# Fitting a nanobody to ribosomal protein uS15c, edit by edit

The target is uS15c from Zygnematales, a small ribosomal subunit protein; this family binds ribosomal RNA. The sequence used may be one domain of it.

Target sequence: MIQYCLLAKHSLFFEKQGSIEAQIASLTHRVIKLSLHLKNQKKDYASQRGLRKILGKRKRLLIYLLNTNPIQYEYLIKQLGIRGPKIESV

The binder is a nanobody, numbered sequentially along its chain, not by an antibody scheme.

Starting design: QVQLQESGGGLVQAGGSLRLSCAVSGSSGILNNMDWYRQAPGKQRELVASLTRSGRAYYADSVKGRFTITRDNAKNTVYLQMNSLKPEDTAVYYCHALYQSPGNPDRLFRYWGQGTQVTVSS

Structure prediction before any mutation:
């Protein structure tokens, strides 16, 4: 609940509907909601597929933000309390 | 086989300037962002400056207006010009690059240089 309120606040702070930051925040909220649902409903395979799709979409938006505005990317992942996409060390 | 090699670190008085260089060996056509990070003793590594593939530069608030990141494509080298240096800028500075696989855009790779020490005396 506290994280949900913080996510909503950060979405409004960016002041753009449909901005990449707002979309990532919205998808993060949906990830949290679905993850809590699935904690008690492990056999809800439709919601499991939905969660996988949302995670994929958020990952692609995070990669786009990282490539186009890396400072804002770092700020956003800290504010949302999420890890960015896996980056392999070579 | 991208490799990154930093140079230009050293000891400098507060208020002074240094220019760090990061020589890139391998294909520069596979790199997305070129960045500088720094790590002070006992602290986490932090992003200082980033230069995107399109040529836009971004800076941490702590260095904005004092540091400038640039690229010389002919020399395949990225620079960090550091002006008005403060003791709190003392750290190991690392060159960093991101590569996004063209065949799988969901796979990211990173490359780090070995680091170069910058020490700012008061």
């Amino acid at each position: 609940m506290i994280q949900y309120c913080l996510l909503a606040k950060h979405s409004l702070f960016f002041e753009k509907q449909g901005s990449i930051e707002a979309q990532i925040a919205s998808l993060t909220h949906r990830v949290i909601k679905l993850s809590l649902h699935l904690k008690n409903q492990k056999k809800d395979y439709a919601s499991q597929r939905g969660l996988r799709k949302i995670l994929g979409k958020r990952k692609r938006l995070l990669i786009y933000l990282l490539n186009t505005n890396p400072i804002q990317y770092e700020y956003l992942i800290k504010q949302l309390g999420i890890r960015g996409p896996k980056i392999e060390s070579v | 086989q991208v490799q990154l090699q930093e140079s230009g670190g050293g000891l400098v008085q507060a208020g002074g300037s240094l220019r760090l260089s990061c020589a890139v060996s391998g294909s520069s056509g596979i790199l997305n962002n070129m960045d500088w990070y720094r790590q002070a003793p006992g602290k986490q590594r932090e992003l200082v400056a980033s230069l995107t593939r399109s040529g836009r530069a971004y800076y941490a608030d702590s260095v904005k207006g004092r540091f400038t990141i640039t690229r010389d494509n002919a020399k395949n080298t990225v620079y960090l010009q550091m002006n008005s240096l403060k003791p709190e800028d003392t750290a190991v500075y690392y060159c960093h690059a991101l590569y996004q696989s063209p065949g799988n855009p969901d796979r990211l790779f990173r490359y780090w240089g070995q680091g170069t020490q910058v020490t700012v005396s008061s």

The site combines a helical face (K59 to T68, then P70 to E74) with the loop residue N69 and a tail, I87 to V90. Target residues I63, L66, P70, I71, I87 and V90 offer greasy surface; N67, T68 and N69 are polar; K59, R60, E74 and E88 carry charge. In the starting design, CDR3 covers the tail and nearby helix, CDR2 sits around T68 to I71, and CDR1 reaches L66.

Everything here, structures and outcomes alike, is computed by a structural model: plausible, but not tested in the lab.

## Y58R

Y58 in CDR2 hydrogen-bonds to the backbone of target T68 and lies against T68, N69, P70 and I71. The edit swaps this aromatic ring for a long, positively charged chain.

The candidate is predicted to improve binding, and R58 is carried forward. Its modelled contacts are fewer, with only N69 and I71 still touched, so they don't explain the gain.

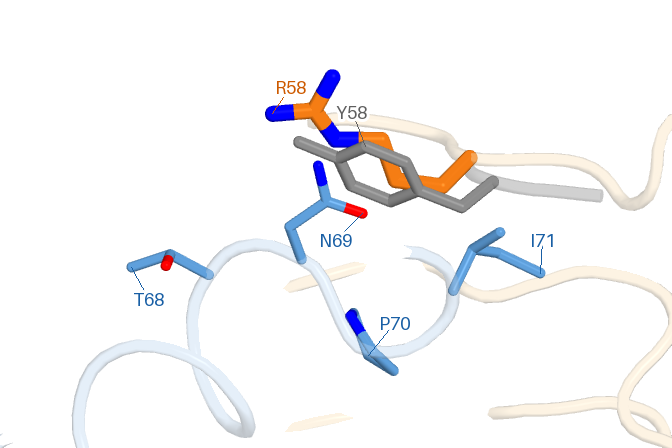
Y58R up close, with the old side chain in gray, the new one in orange and target residues T68, N69, P70 and I71 in blue. Here and below, any dashes link polar atoms that lie close in one sampled model; a bond that most other predictions lack is treated as absent in the text.

## S50N

S50, also in CDR2, is a small residue resting on target P70. The edit puts a larger, more polar amide there.

Predicted affinity decreases sharply, so S50 stays. N50 still touches P70, and the contact pattern gives no clear cause. One possible reason is that the added polar bulk suits the proline surface poorly.

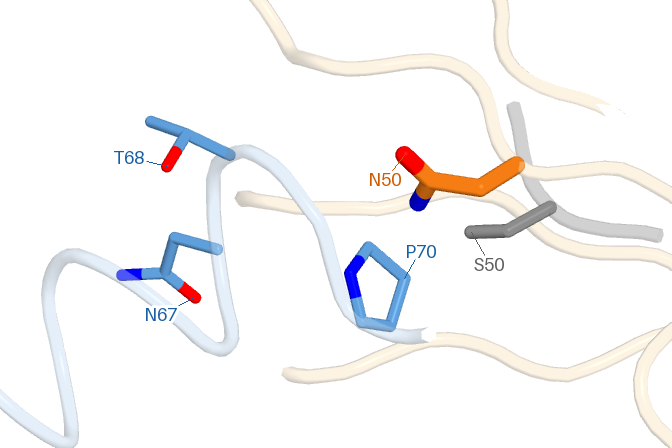
S50N beside target residues N67, T68 and P70.

## T52L/L108M

T52 in CDR2 makes only slight contact with target N67 and T68. L108 in CDR3 lies against I63 and I87, and its backbone pairs with that of E88. Both edits install flexible, greasy side chains.

This candidate ranks far worse than the running best and is dropped. L52 gains contact with N67, T68 and P70, while M108 trades I63 for L66. Elsewhere, binder N33 loses its hydrogen bond to the backbone of L66, which may be part of the cost. The two edits can't be separated.

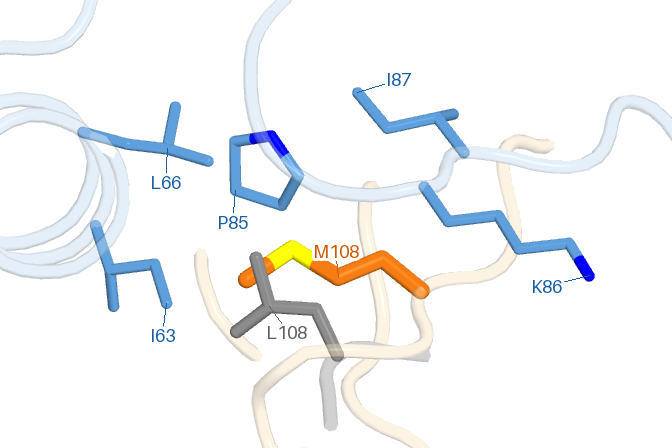
L108M near target residues I63, L66, P85, K86 and I87.

## F109Y

F109 in CDR3 sits against target E88. The edit keeps the ring and adds a hydroxyl.

In silico, the candidate is level with the running best, and F109 is retained. Y109 touches V90 as well as E88, and neighboring R110 gains a backbone hydrogen bond with V90. The similar result probably reflects how alike the two aromatic side chains are.

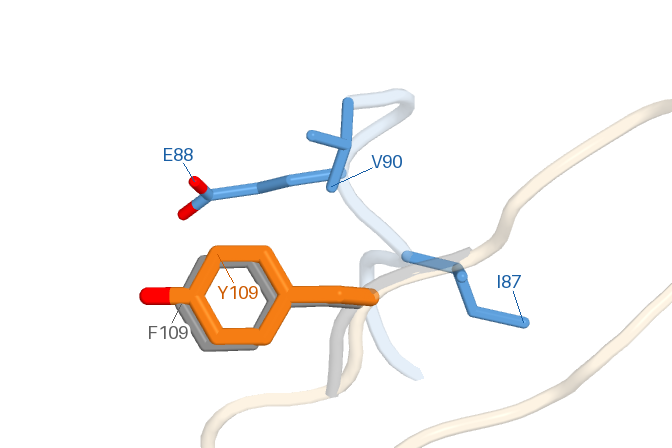
F109Y with target residues I87, E88 and V90.

## D106T/L108Q

D106 in CDR3 comes only lightly near target K59, R60 and I63. L108 lies against I63 and I87, with its backbone paired to E88. One edit removes a negative charge; the other replaces a greasy side chain with an amide.

The pair outperforms the running best, so both edits carry forward. Q108 keeps every contact L108 had and adds a hydrogen bond to N67. T106 rests on R60, and binder N33 also gains a hydrogen bond to N67. A likely reason is that an amide at 108 can satisfy polar N67 without giving up the greasy contacts, though neither edit is tested alone.

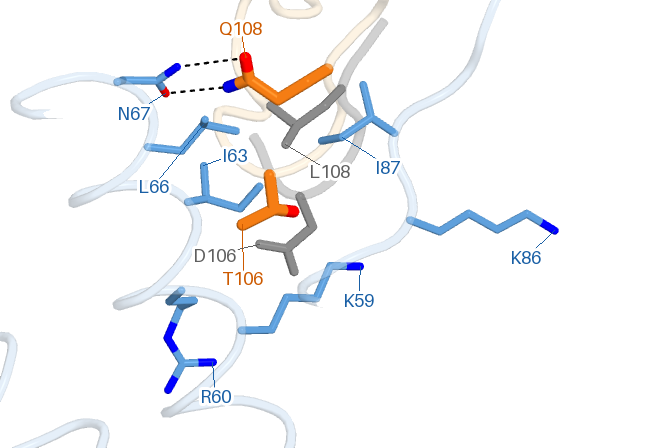
L108Q and D106T with target residues K59, R60, I63, L66, N67, K86 and I87.

## M34I/Y111K

M34 in CDR1 has no steady contact with the target. Y111 in CDR3 lies against V90. The edits exchange one greasy side chain for another and an aromatic ring for a charged chain.

There is no meaningful change in predicted binding, and neither edit is kept. K111 still covers V90 and adds a hydrogen bond to its backbone, but N33 loses its bond to N67. Those changes may offset each other.

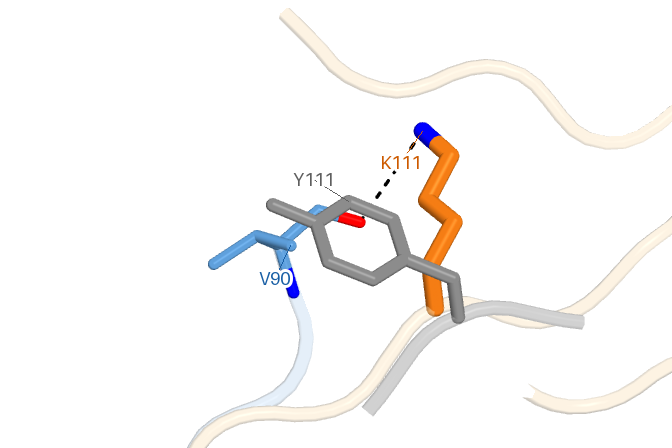
Y111K beside target residue V90.

## N32R/N33K/L98F/R110K

In CDR1, N32 hydrogen-bonds to target N67 and lies against it, while N33 bonds to N67 and the backbone of L66. In CDR3, L98 covers L66, and R110 rests on I87 with its backbone paired to E88. All four are replaced, with two long, charged chains entering CDR1.

The candidate is predicted to impair binding badly, and the model no longer settles on a reliable binding arrangement. New contacts therefore can't be read. Replacing two short, neutral amides with bulky charges is a plausible cause, but the edits are not isolated.

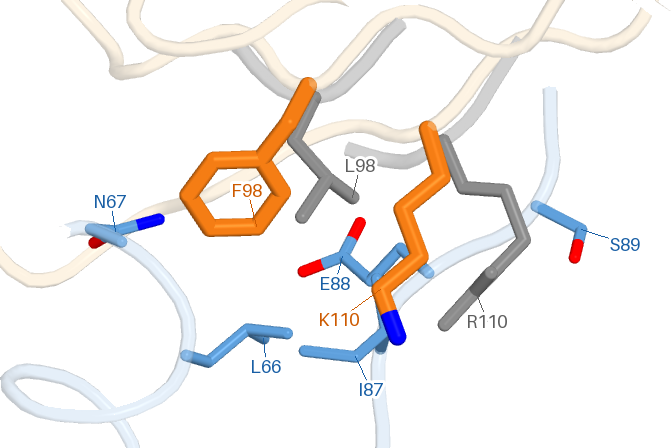
R110K and L98F, laid onto the earlier design's pose, with target residues L66, N67, I87, E88 and S89.

## S28T/N32L/R58N/Q108L

S28 in CDR1 has no steady contact. N32 bonds to and rests on target N67; R58 bonds to the backbone of T68 and touches N69; Q108 bonds to N67 while covering I63 and I87. The edits remove two amides and one positive charge.

The candidate ranks worse, and the running best stands. L32 has only a weak brush with N67, and L108 keeps its greasy and backbone contacts but not the bond to N67. N33 loses its bond there too. With so much polar contact to N67 gone, leucine's inability to hydrogen-bond through its side chain is a reasonable suspect.

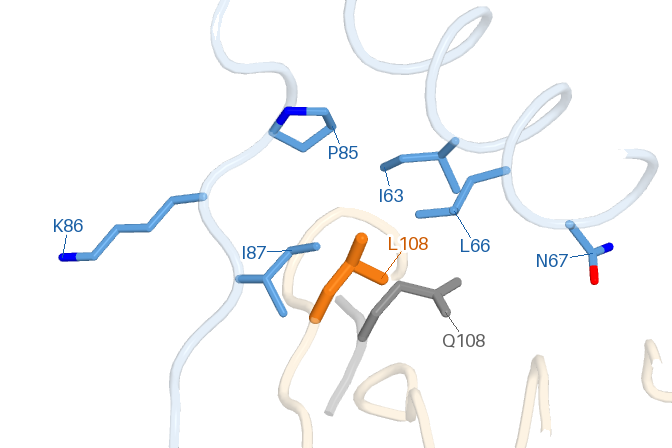
Q108L with target residues I63, L66, N67, P85, K86 and I87.

## T52N/R58N/N104D/Y111K

T52 rests on target T68. R58 bonds to the backbone of T68 and touches N69. N104 in CDR3 has no steady contact, and Y111 covers V90. The edits bring two short amides into CDR2, an acid to 104 and a lysine to 111.

This candidate is predicted to improve binding, and all four edits carry forward. N52 now bonds to the backbone of T68, N58 still touches N69, and K111 bonds to the backbone of V90 while covering it. D104 remains without steady contact. The new polar bonds at 52 and 111 may help, although N33 loses its bond to N67 and no edit can be credited alone.

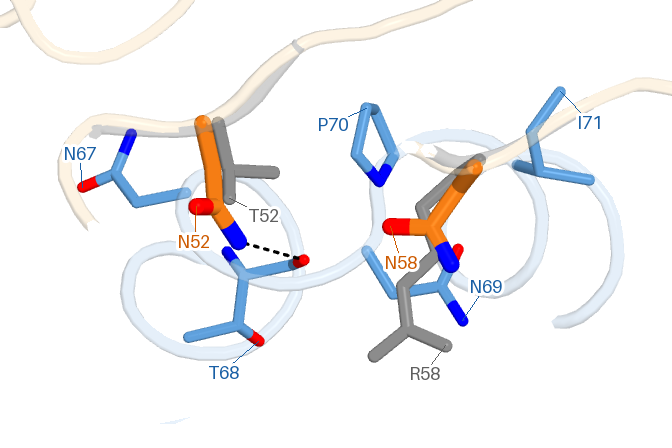
R58N and T52N around target residues N67, T68, N69, P70 and I71.

## P105F

P105 in CDR3 only grazes target I63. The edit offers a large aromatic ring.

Predicted binding is about equal, and P105 remains. F105 does reach R60 and I63, but the additional contact brings no clear benefit.

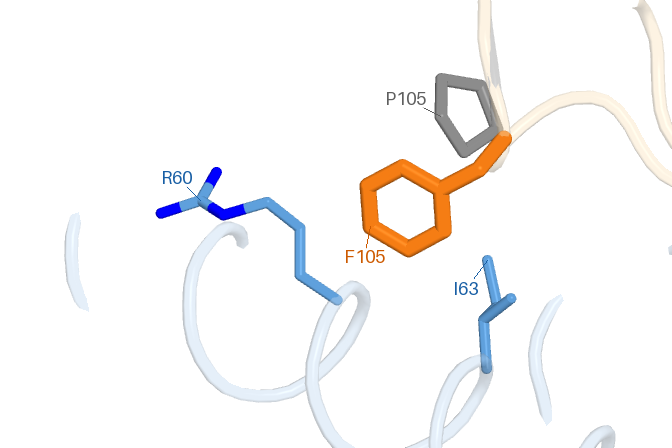
P105F near target residues R60 and I63.

## N32A/Y59M/L98F/R110N

N32 bonds to and rests on target N67. Y59 in CDR2 lightly meets I71, L98 covers L66 and I87, and R110 lies on I87 with its backbone paired to E88 and V90. The edits shorten 32 and 110, and change the greasy shape at 59 and 98.

The candidate underperforms the running best by a wide margin. No dependable pose emerges, so the contacts can't show which change matters. Losing the amide at 32 is one possible contributor, since alanine can't replace its side-chain hydrogen bond.

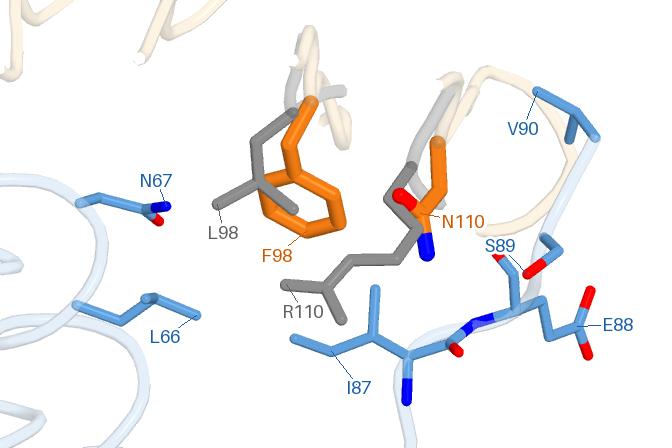
L98F and R110N, laid onto the earlier design's pose, with target residues L66, N67, I87, E88, S89 and V90.

## D35T/N58R

D35 in CDR1 has slight contact with target P70, and N58 rests on N69. One edit removes a negative charge; the other restores arginine at 58.

Predicted affinity decreases greatly, so both originals stay. R58 still touches N69, but T35 has no steady contact. Around them, N32 loses its bond to N67 and F109 loses V90. The contacts suggest a disturbed interface without showing which edit is responsible.

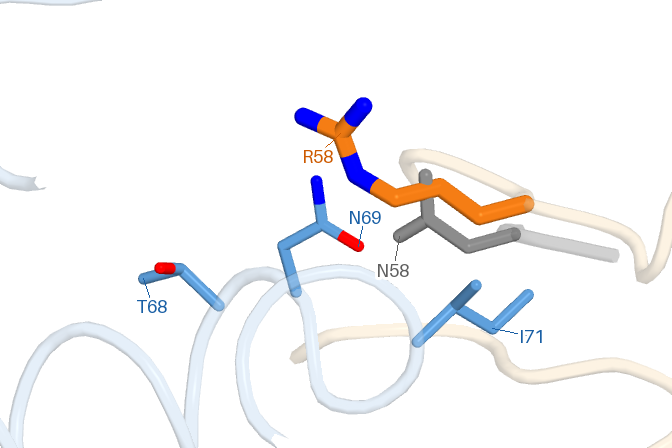
N58R with target residues T68, N69 and I71.

## N32W/R110G

N32 bonds to and rests on target N67; R110 covers I87 and pairs through its backbone with E88 and V90. The edits put a large aromatic ring at 32 and remove the side chain at 110.

The candidate ranks worse and is set aside. W32 leaves N67 for a faint contact with V90. G110 keeps the backbone pairing but loses I87, as expected without a side chain. N33 gains bonds to N67, yet these don't rescue the predicted result.

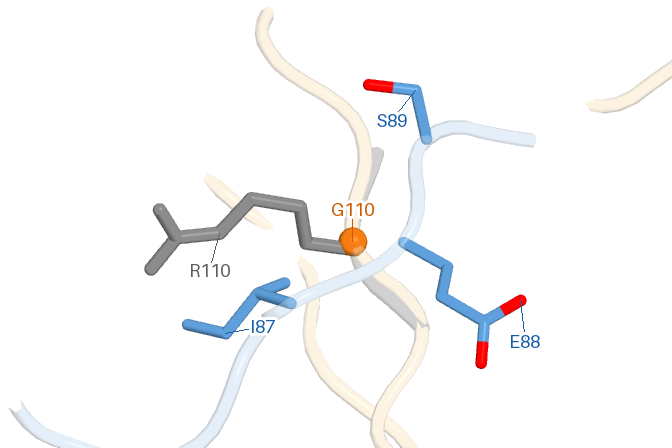
R110G beside target residues I87, E88 and S89.

## N32E

Here N32, with its hydrogen bond to and contact with target N67, is the only residue changed. The edit replaces a neutral amide with a longer, negatively charged acid.

It is predicted to impair binding, so N32 stays. E32 still touches N67 but no longer bonds to it. N33 picks up bonds to N67 while losing the one to the backbone of L66. The neutral amide seems the better match for this polar spot.

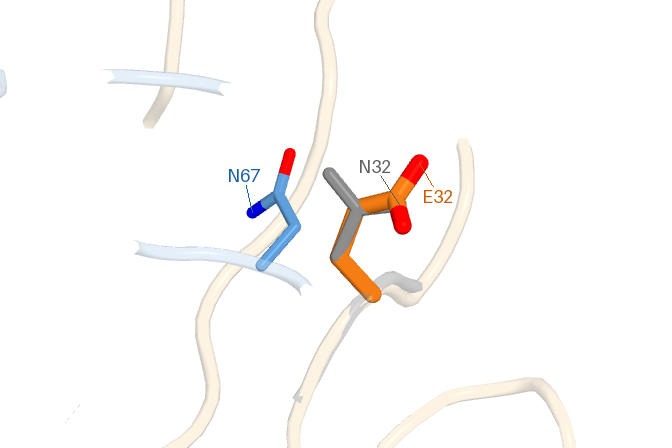
N32E beside target residue N67.

## L98I

L98 covers target L66 and I87. The edit keeps the side chain greasy but moves its branch point.

Even this modest change ranks worse, and L98 is retained. I98 still meets I87 but loses L66, so the likely issue is side-chain shape, not polarity.

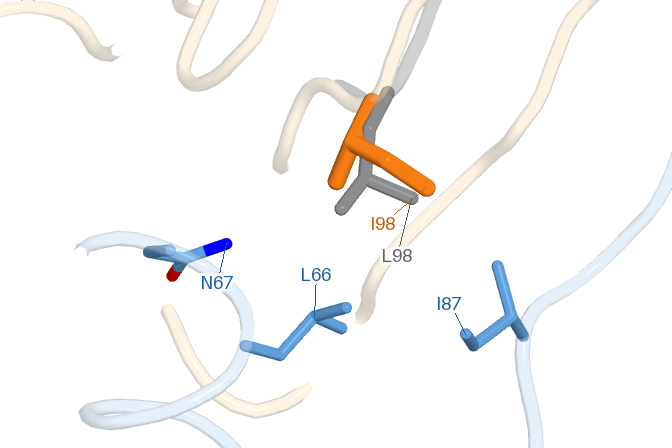
L98I with target residues L66, N67 and I87.

## S50W/R110H

S50 rests on target P70. R110 covers I87, with its backbone paired to E88 and V90. The edits place a very large ring at 50 and a shorter aromatic one at 110.

Predicted binding falls sharply, leaving the running best in place. W50 reaches P70 and I71, and H110 even adds a hydrogen bond to S89. However, N52 loses its bond to the backbone of T68 and N58 loses N69. Tryptophan's bulk may disturb CDR2, though the paired edit leaves this uncertain.

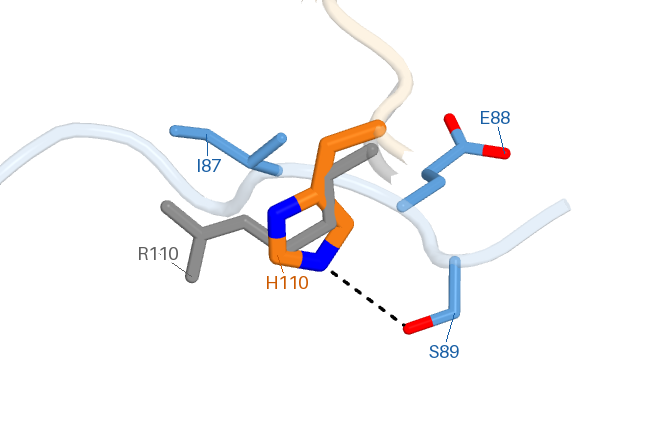
R110H with target residues I87, E88 and S89.

## N32H/N33L/Y59W/Q108V

N32 bonds to and rests on target N67; N33 touches N67 and bonds to the backbone of L66. Y59 lightly meets I71, and Q108 joins N67, I63 and I87. The edits remove three side-chain amides and enlarge the ring at 59.

The candidate ranks far worse, with no trustworthy pose from which to read new contacts. Lost amide bonding is a plausible factor, but the four edits remain entangled.

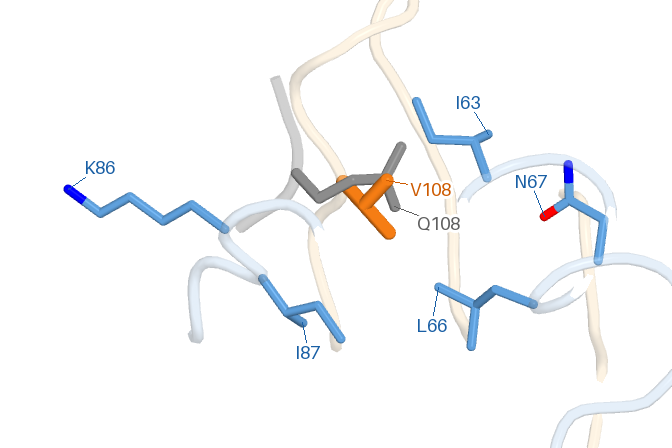
Q108V with target residues I63, L66, N67, K86 and I87.

## The overall best

The best design is the one reached with T52N/R58N/N104D/Y111K, which also carries D106T/L108Q. Compared with the start, it has T52N/Y58N/N104D/D106T/L108Q/Y111K, and its predicted improvement is large.

Final design: QVQLQESGGGLVQAGGSLRLSCAVSGSSGILNNMDWYRQAPGKQRELVASLNRSGRANYADSVKGRFTITRDNAKNTVYLQMNSLKPEDTAVYYCHALYQSPGDPTRQFRKWGQGTQVTVSS

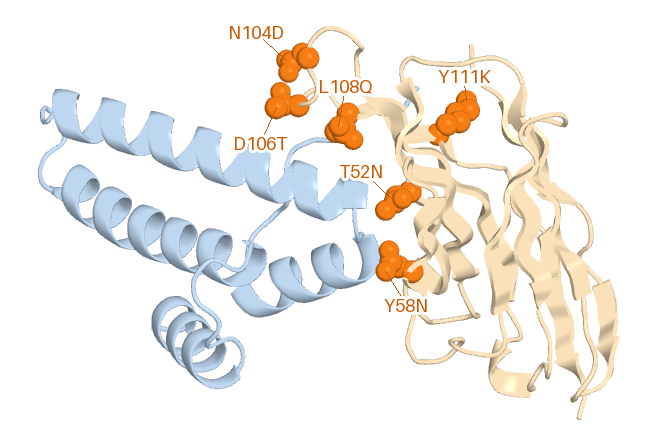
The whole final complex, with the target in pale blue, the binder in pale orange and the side chains that differ from the start as orange spheres.

## What this target wants from a binder

The predictions favor a short, neutral amide at N32 facing target N67. Every replacement tried there ranks worse, although only glutamate is tested alone. N33 supports the same region through L66 and N67; its replacements appear only in failing groups.

At 108, glutamine best combines greasy contact with I63 and I87 and a hydrogen bond to N67. Leucine, methionine and valine fare worse there, always alongside other edits. L98 favors leucine's particular shape: isoleucine alone ranks worse, and phenylalanine appears only in failing groups.

In CDR2, keep 50 small against P70. Asparagine alone is strongly disfavored, and tryptophan fails in company. Asparagine at 52 is promising for the backbone of T68, but its benefit is not isolated. Position 58 is less settled: arginine beats tyrosine alone, while asparagine appears in both a better and a worse group.

Along the tail, R107 forms a predicted salt bridge with E88 and is never varied. R110 is best left alone, since all four replacements sit in losing groups, though none is isolated. Lysine at 111 suits V90, with results ranging from neutral to favorable in combination. Positions 105 and 109 tolerate the aromatic edits tried, without clear gain. Above all, the predictions advise against trading the polar fit around N67 for bulk, charge or purely greasy side chains.